Redesigning a nanobody against RaiA

The target is the ribosome-associated translation inhibitor RaiA from a Chlorobiota bacterium. The site takes in its first strand, the loop that follows and the start of a helix. All structures and outcomes here come from computer prediction, and none from experiment.

Target sequence: MKFTITARHFKAWLELQDTLELKAIQFSKAHPHVTSTEVVLSEEHNKEVEFIVHVNHHVLNSKDSGHDFDKAIHAATDKMMAQLRKLREKQSDYRRM

Starting nanobody: QVQLQESGGGLVQPGGSLRLSCAASGSNFIINEMGWYRQAPGKQREQVATITIDGRTDYADSVKGRFTISRDNAKNTVYLQMNSLKPEDTAVYYCNADIEYPNGELVYSWGQGTQVTVSS

In silico complex, binder last:
């Protein structure tokens, strides 16, 4: 799985990058066909996190913000996990076709 | 966009050597810094070695004198020569590239990691 972080006009520190990679690993565990995770970060006024996850032929997006990156990450992660679970459930319904 | 491809990990006896490679592909960017980081089970990721576009290096104290980082700017490739390996060097080694695009965006690309195991 490919993993990239885009930080808009600021330098993302290593601990932040580490936290985001753990979320990318979590996404890969939630669905067996995750091929890439991209993270887009902004801190103009609020800390904003967008996850872009490729799963075979699907592209899933989640975005949230908060007072700090930890809160924004948690919220955006929950949204992405819900999408991954729903996609996996749909695909399991076709497994025997 | 930028893709990293790592190679060179494996199992080695104490005192042995390994050479890790990481190639960055893509276009329309400058790679300001490349490097190697490692993470052992239950520990935080730590810097091992980094190298800037102009060849300045930085090493973790624990690897100085044993590891050498080098960079081929024409190939956008970084190498880590690891000599005199110890069991405490056992970890997943990650390649990292610090990339700058003309629009001012900074991209941090991480490889998938390659396992280095030094058995004792």

Residues are numbered sequentially along each chain, with no antibody scheme. In the starting model, the binder's third variable loop, CDR3, lies along the target's strand, while the binder's framework residues Tyr37, Arg45 and Trp110 meet the helix. Each mutant is made from the running best, initially the starting nanobody, and compared with it. All substitutions are in the binder.

We begin with Gly104 to Asn, at a CDR3 residue that only grazes the target's His9. The substitution seems not to matter for predicted binding, and the running best stays. Asn104 and its neighbour Asn103 both gain hydrogen bonds involving the backbone at the target's His9, but these bring no evident benefit.

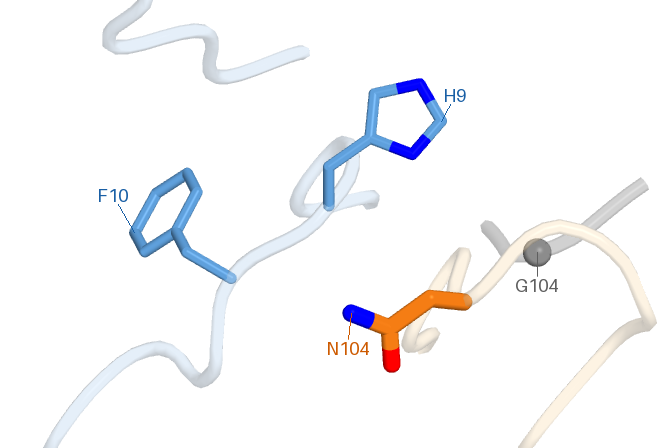
Gly104 to Asn beside the target's His9 and Phe10, with the old side chain gray, the new one orange and target residues blue. The close-ups each come from a single predicted structure, whose polar contacts are dashed; only those that persist from model to model count as bonds in the text.

Next come Leu106 to Met and Tyr108 to Gly, both in CDR3. Leu106 pairs its backbone with the target's Ala7 and rests against Lys11. Tyr108 pairs its backbone with the target's Ile5, nestles among Ile5, Lys11, Ala12 and Gln17, and hydrogen-bonds to the backbone of Ala12. With both in place, the binder is predicted to bind worse, and neither is kept. The model cannot place it reliably. Losing the ring is a likely cause, though methionine may contribute.

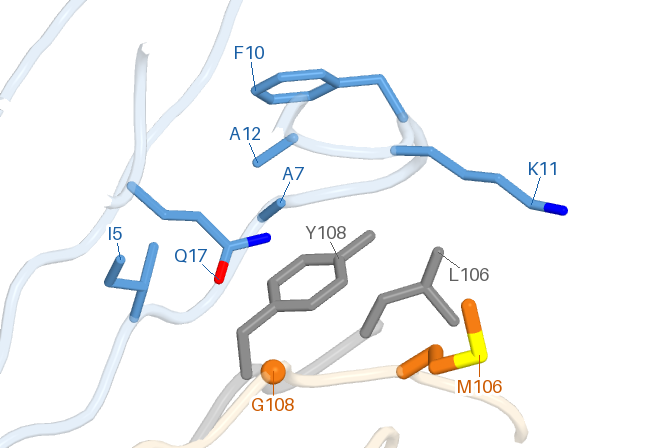
Leu106 to Met and Tyr108 to Gly, overlaid on the earlier pose near the target's Ile5, Ala7, Lys11 and Gln17.

Asp98 to Glu lengthens a CDR3 residue that has no steady contact with the target. Following this substitution, predicted binding is far stronger, and the mutant becomes the running best. Glu98 forms a salt bridge with the target's Lys11, probably because the extra methylene brings its charge within reach. The gain comes even though the binder's Trp110 loses its backbone bond to the target's Phe3, and its Gln112 leaves the target's Met1.

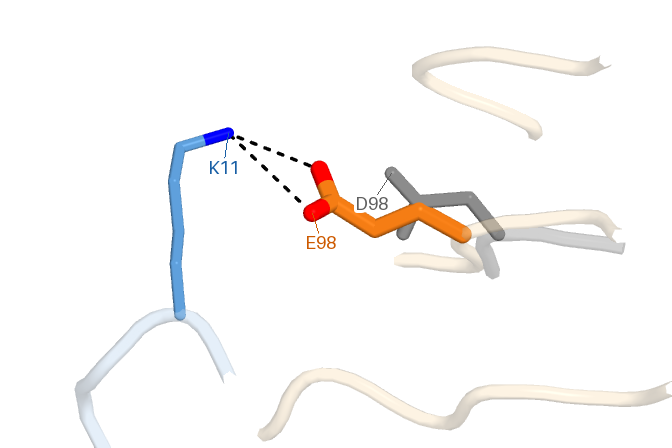
Asp98 to Glu beside the target's Lys11.

Leu106 to Val and Tyr108 to Lys alter the residues that pair with the target's Ala7 and Ile5. The combination seems to hurt predicted binding badly and is dropped. No dependable pose emerges. Valine shortens one side chain and lysine puts a positive charge near the target's Lys11, so either could be responsible.

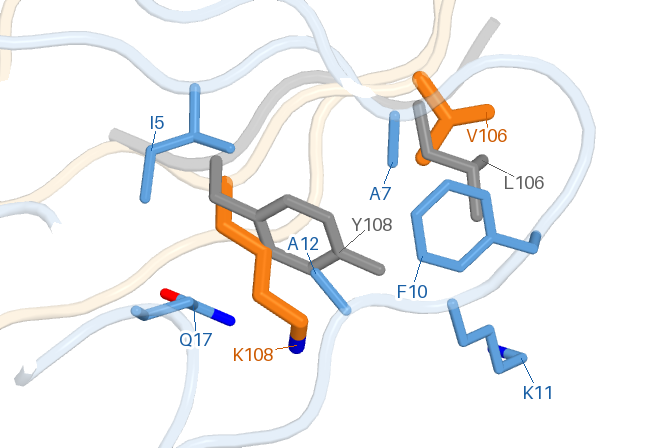
Leu106 to Val and Tyr108 to Lys, overlaid on the earlier pose near the target's Ile5, Ala7, Lys11 and Gln17.

Asn103 to Arg, at a CDR3 residue brushing the target's His9, comes with Tyr108 to Trp, which enlarges the ring beside the target's Ile5 and Gln17. With these in place, the binder is expected to bind far worse, and both are discarded. Its position becomes uncertain, and this mutant cannot tell us which substitution is to blame.

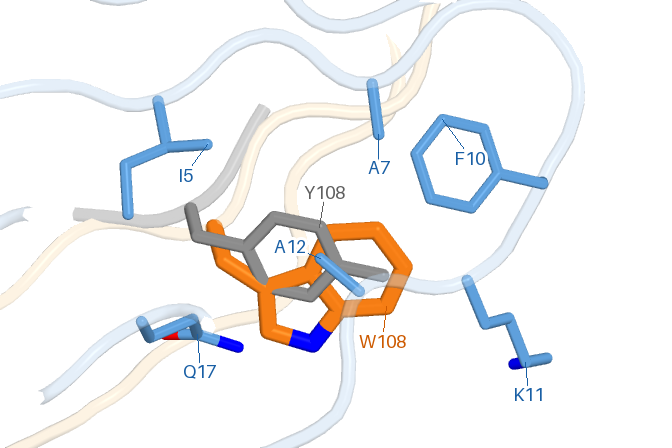
Tyr108 to Trp, overlaid on the earlier pose near the target's Ile5, Ala12 and Gln17.

Tyr108 to Trp is now made alone, replacing the ring that bonds to the target's Ala12. Following it, modelled binding is far weaker, and tyrosine stays. The pose is again unreliable, so tryptophan suffices to do the damage. It probably fits poorly and cannot reproduce the hydroxyl's hydrogen bond.

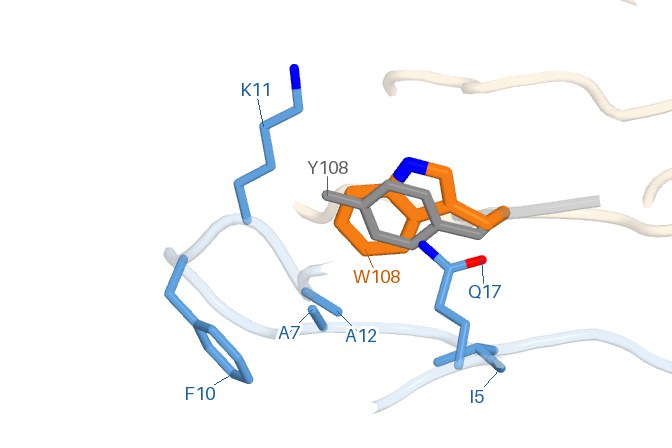
Tyr108 to Trp among the target's Ile5, Lys11, Ala12 and Gln17.

Tyr108 to Leu puts a smaller, aliphatic side chain between the target's Ile5 and Gln17. It seems to hurt computed binding severely and is rejected. The model finds no convincing placement, which suggests that hydrophobicity alone is not enough here.

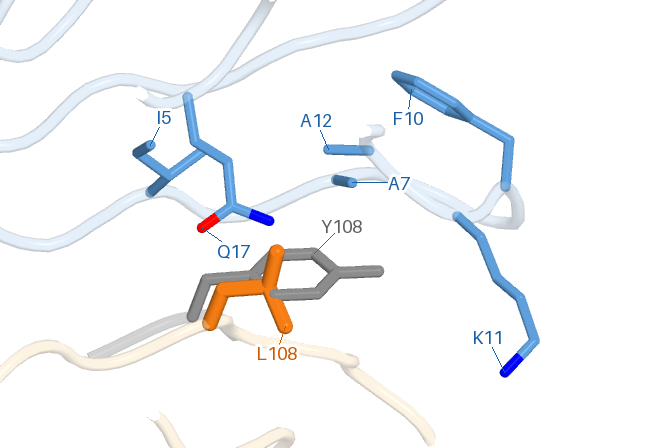
Tyr108 to Leu, overlaid on the earlier pose near the target's Ile5, Ala12 and Gln17.

Asn103 to Arg, by the target's His9, is now paired with Tyr108 to Phe, which keeps the ring but removes the hydroxyl directed at the target's Ala12. With this pair, the binder is predicted to bind far worse, so the running best stands. The pose is unresolved. The missing hydroxyl is a reasonable suspect, but the arginine is not ruled out.

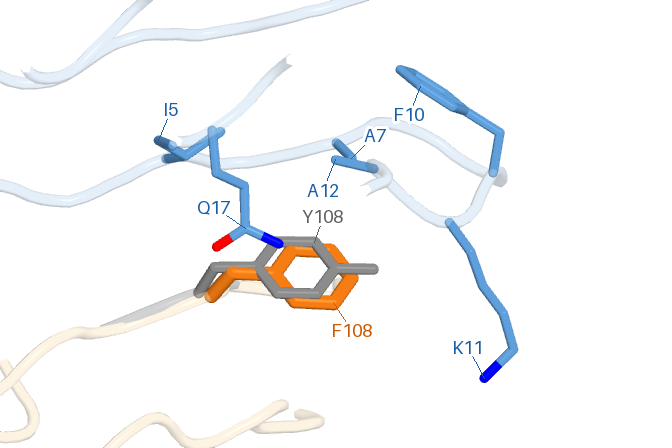
Tyr108 to Phe, overlaid on the earlier pose near the target's Ile5, Ala12 and Gln17.

Glu105 to Asp and Val107 to Ile change CDR3 residues that lie against the target's Thr6; Glu105 also leans on the target's Arg8 and forms a salt bridge with it. Following these substitutions, predicted binding is weaker, and neither is kept. Both new side chains retain their packing, but the salt bridge disappears. Aspartate is probably too short, although isoleucine may share the cost.

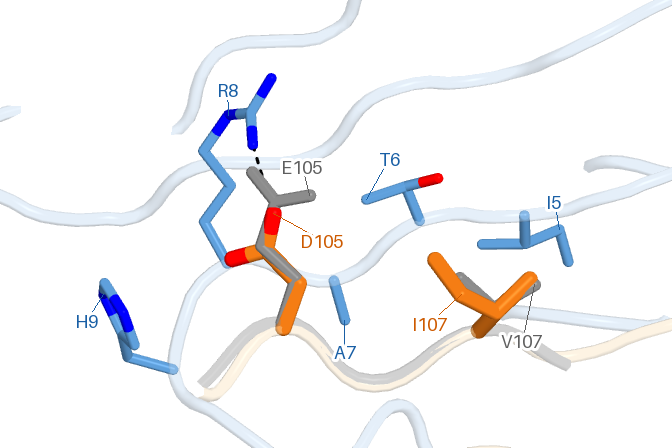
Glu105 to Asp and Val107 to Ile along the target's Thr6, Ala7 and Arg8.

Glu105 to Lys reverses the charge facing the target's Arg8, while Tyr108 to Phe removes the hydroxyl bonded to the target's Ala12. The pair seems to hurt modelled binding greatly and is set aside. No trustworthy pose remains. Charge repulsion and the lost hydrogen bond are both plausible causes.

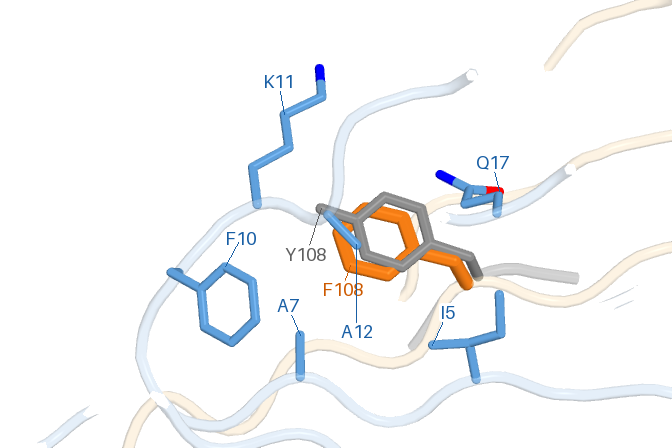
Tyr108 to Phe among the target's Ile5, Lys11, Ala12 and Gln17.

Val107 to Pro changes a residue resting on the target's Thr6. With proline in place, the binder is expected to bind far worse, and valine stays. The model cannot settle on a pose. Proline restricts the backbone and lacks an amide hydrogen, so it probably distorts the stretch that pairs with the target's strand.

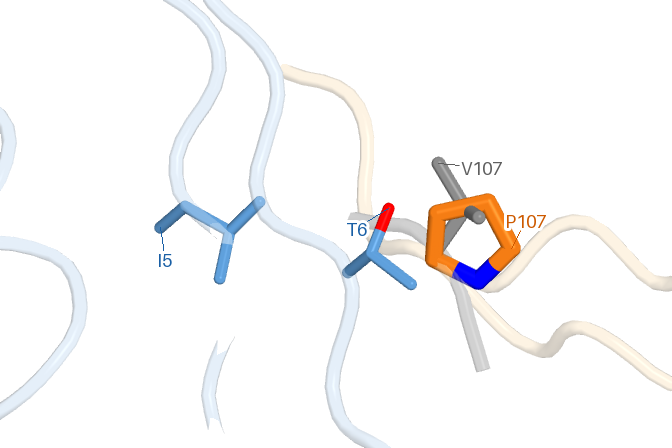
Val107 to Pro, overlaid on the earlier pose near the target's Ile5 and Thr6.

Leu106 to Ile moves the branch point of the side chain touching the target's Lys11. Following this substitution, computed binding is weaker, and leucine stays. Ile106 keeps the contacts with the target's Ala7 and Lys11, and the binder's Glu98 adds packing against that lysine. The contacts do not explain the decline.

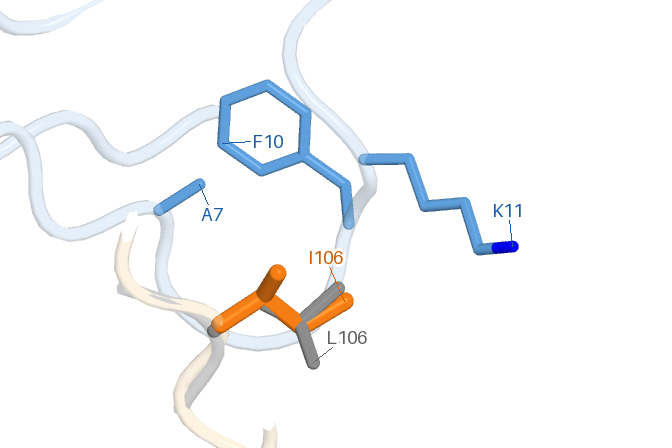
Leu106 to Ile beside the target's Ala7, Phe10 and Lys11.

Leu106 to Pro and Tyr108 to Val again alter the backbone partners of the target's Ala7 and Ile5. Together they seem to hurt predicted binding heavily and are dropped. The placement is uncertain. Proline cannot donate a backbone hydrogen bond and valine has neither ring nor hydroxyl, so both may matter.

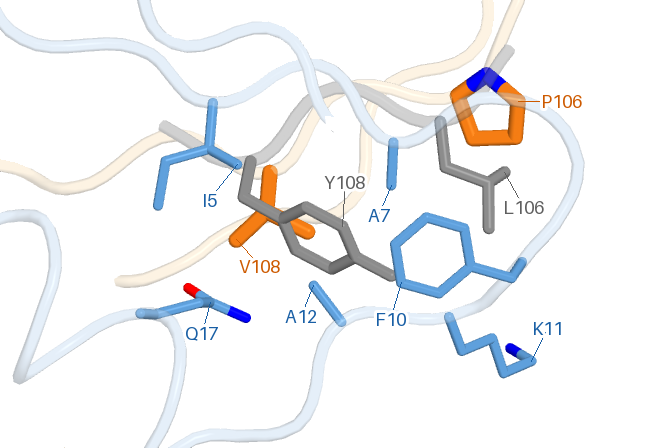
Leu106 to Pro and Tyr108 to Val, overlaid on the earlier pose near the target's Ile5, Ala7, Lys11 and Gln17.

Tyr101 to Leu changes a CDR3 residue with no lasting target contact, and Gly104 to Ser changes one that grazes the target's His9. With both in place, the binder is predicted to bind better and becomes the running best. Neither position gains a contact. An effect on the loop's shape is possible, but neither substitution can be credited alone.

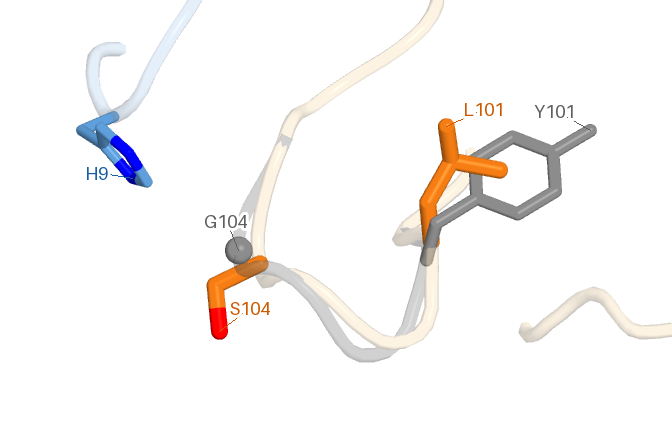
Tyr101 to Leu and Gly104 to Ser, with the target's His9.

Glu98 to Tyr and Glu105 to Thr replace the acids paired with the target's Lys11 and Arg8. Following them, expected binding is weaker, and both glutamates stay. Tyr98 makes no steady contact, and Thr105 only skims the target's Thr6 and Ala7. The binder's Asn103 and Ser104 gain backbone bonds to the target's His9, which apparently cannot make up for the lost salt bridges.

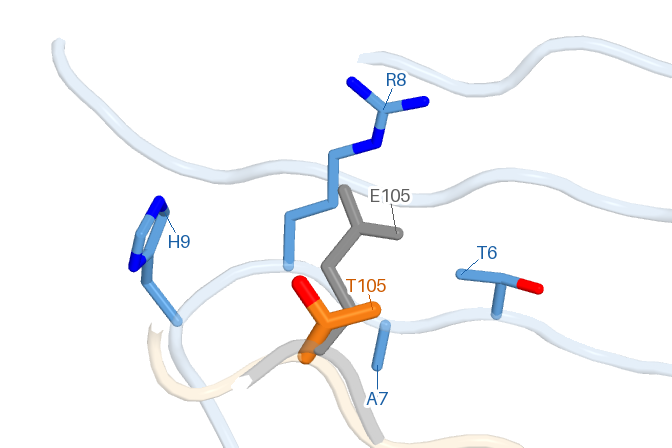
Glu105 to Thr beside the target's Thr6, Ala7, Arg8 and His9.

Ser104 to Ala, at the edge of the target's His9, accompanies Tyr108 to Val, at the ring touching the target's Ile5, Ala12 and Gln17. The combination seems to hurt modelled binding sharply and is rejected. No reliable pose is found. Given the earlier single substitutions at 108, losing the tyrosine is the likelier cause.

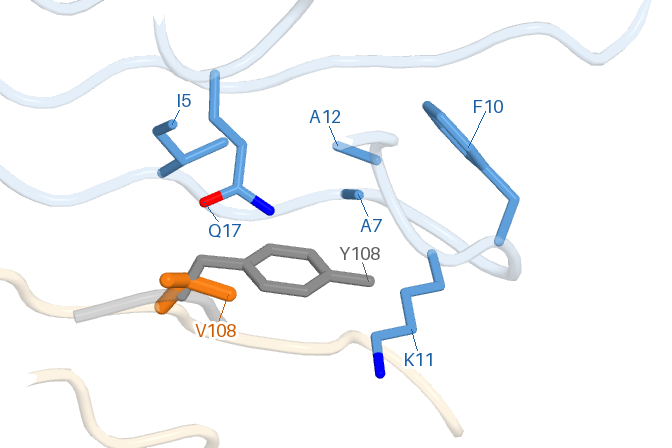
Tyr108 to Val among the target's Ile5, Lys11, Ala12 and Gln17.

Leu106 to Tyr places an aromatic ring at the position touching the target's Ala7 and Lys11. With it, the binder is predicted to bind better, and this becomes the running best. Tyr106 keeps those contacts and also reaches the target's Phe10, so broader packing probably helps. The binder's Glu98 now lies against the target's Lys11, and its Ser104 bonds to the backbone of the target's His9.

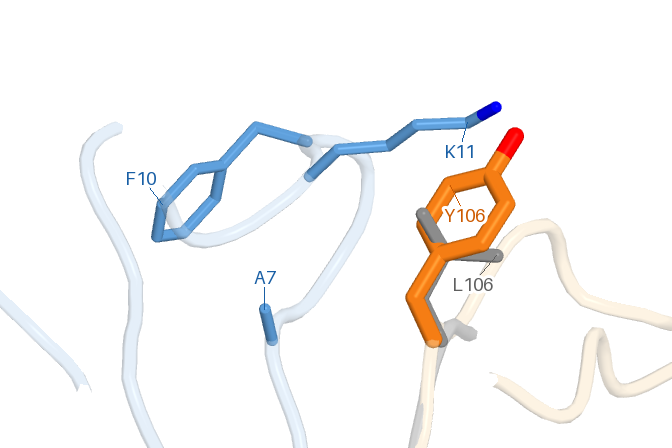
Leu106 to Tyr beside the target's Ala7, Phe10 and Lys11.

Asn32 to Ser shortens a CDR1 residue in glancing contact with the target's Lys11. Following it, the binder is computed to bind about as strongly as before, and the running best is unchanged. Ser32 has no steady contact, and the binder's Tyr108 loses its packing against that lysine, suggesting that these touches contribute little.

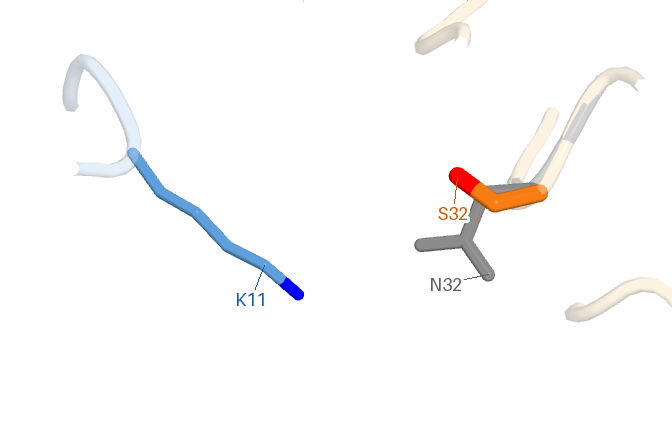
Asn32 to Ser near the target's Lys11.

Tyr106 to Trp enlarges the ring lying against the target's Phe10 and Lys11. It seems to hurt predicted binding greatly, and tyrosine stays. Trp106 keeps the local contacts, but the binder's Tyr37 leaves the target's Leu14, its Asn96 loses a hydrogen bond to the target's Gln17, and its Glu98 no longer packs against the target's Lys11. Meanwhile the binder's Trp110 and Gln112 gain contacts with the target's Phe3 and Lys2, respectively. The bulkier ring may tilt the binder away from the helix.

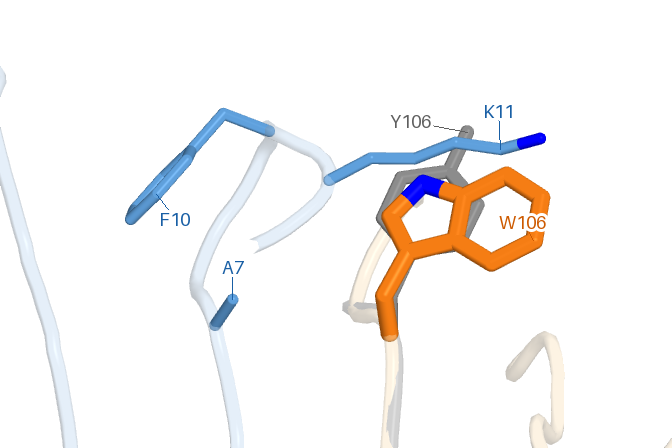
Tyr106 to Trp beside the target's Ala7, Phe10 and Lys11.

The overall best carries Asp98 to Glu, Tyr101 to Leu, Gly104 to Ser and Leu106 to Tyr. Its interface is confidently modelled, and it is predicted to bind far better than the starting nanobody.

Final sequence: QVQLQESGGGLVQPGGSLRLSCAASGSNFIINEMGWYRQAPGKQREQVATITIDGRTDYADSVKGRFTISRDNAKNTVYLQMNSLKPEDTAVYYCNAEIELPNSEYVYSWGQGTQVTVSS

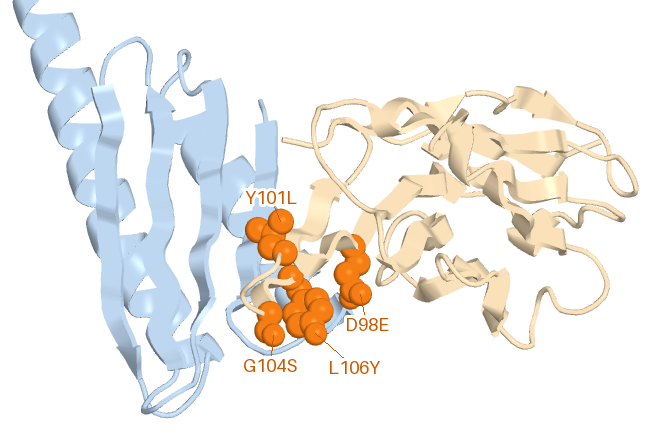
The final complex, with the target pale blue, the binder pale orange and side chains that differ from the start as orange spheres.

For this target, the predictions favor a CDR3 that pairs with the first strand through the backbone at binder positions 106 and 108. They favor tyrosine at 108, its ring between the target's Ile5 and Gln17 and its hydroxyl bonded to Ala12, and tyrosine at 106, against the target's Phe10 and Lys11. Glutamates at 98 and 105 offer the length and charge to reach the target's Lys11 and Arg8. The binder's Tyr37, Arg45, Asn96 and Trp110 hold the helix in the model, but were never varied. The predictions argue against replacing Tyr108, placing proline in the paired stretch, using isoleucine or tryptophan at 106, or giving up the salt bridges.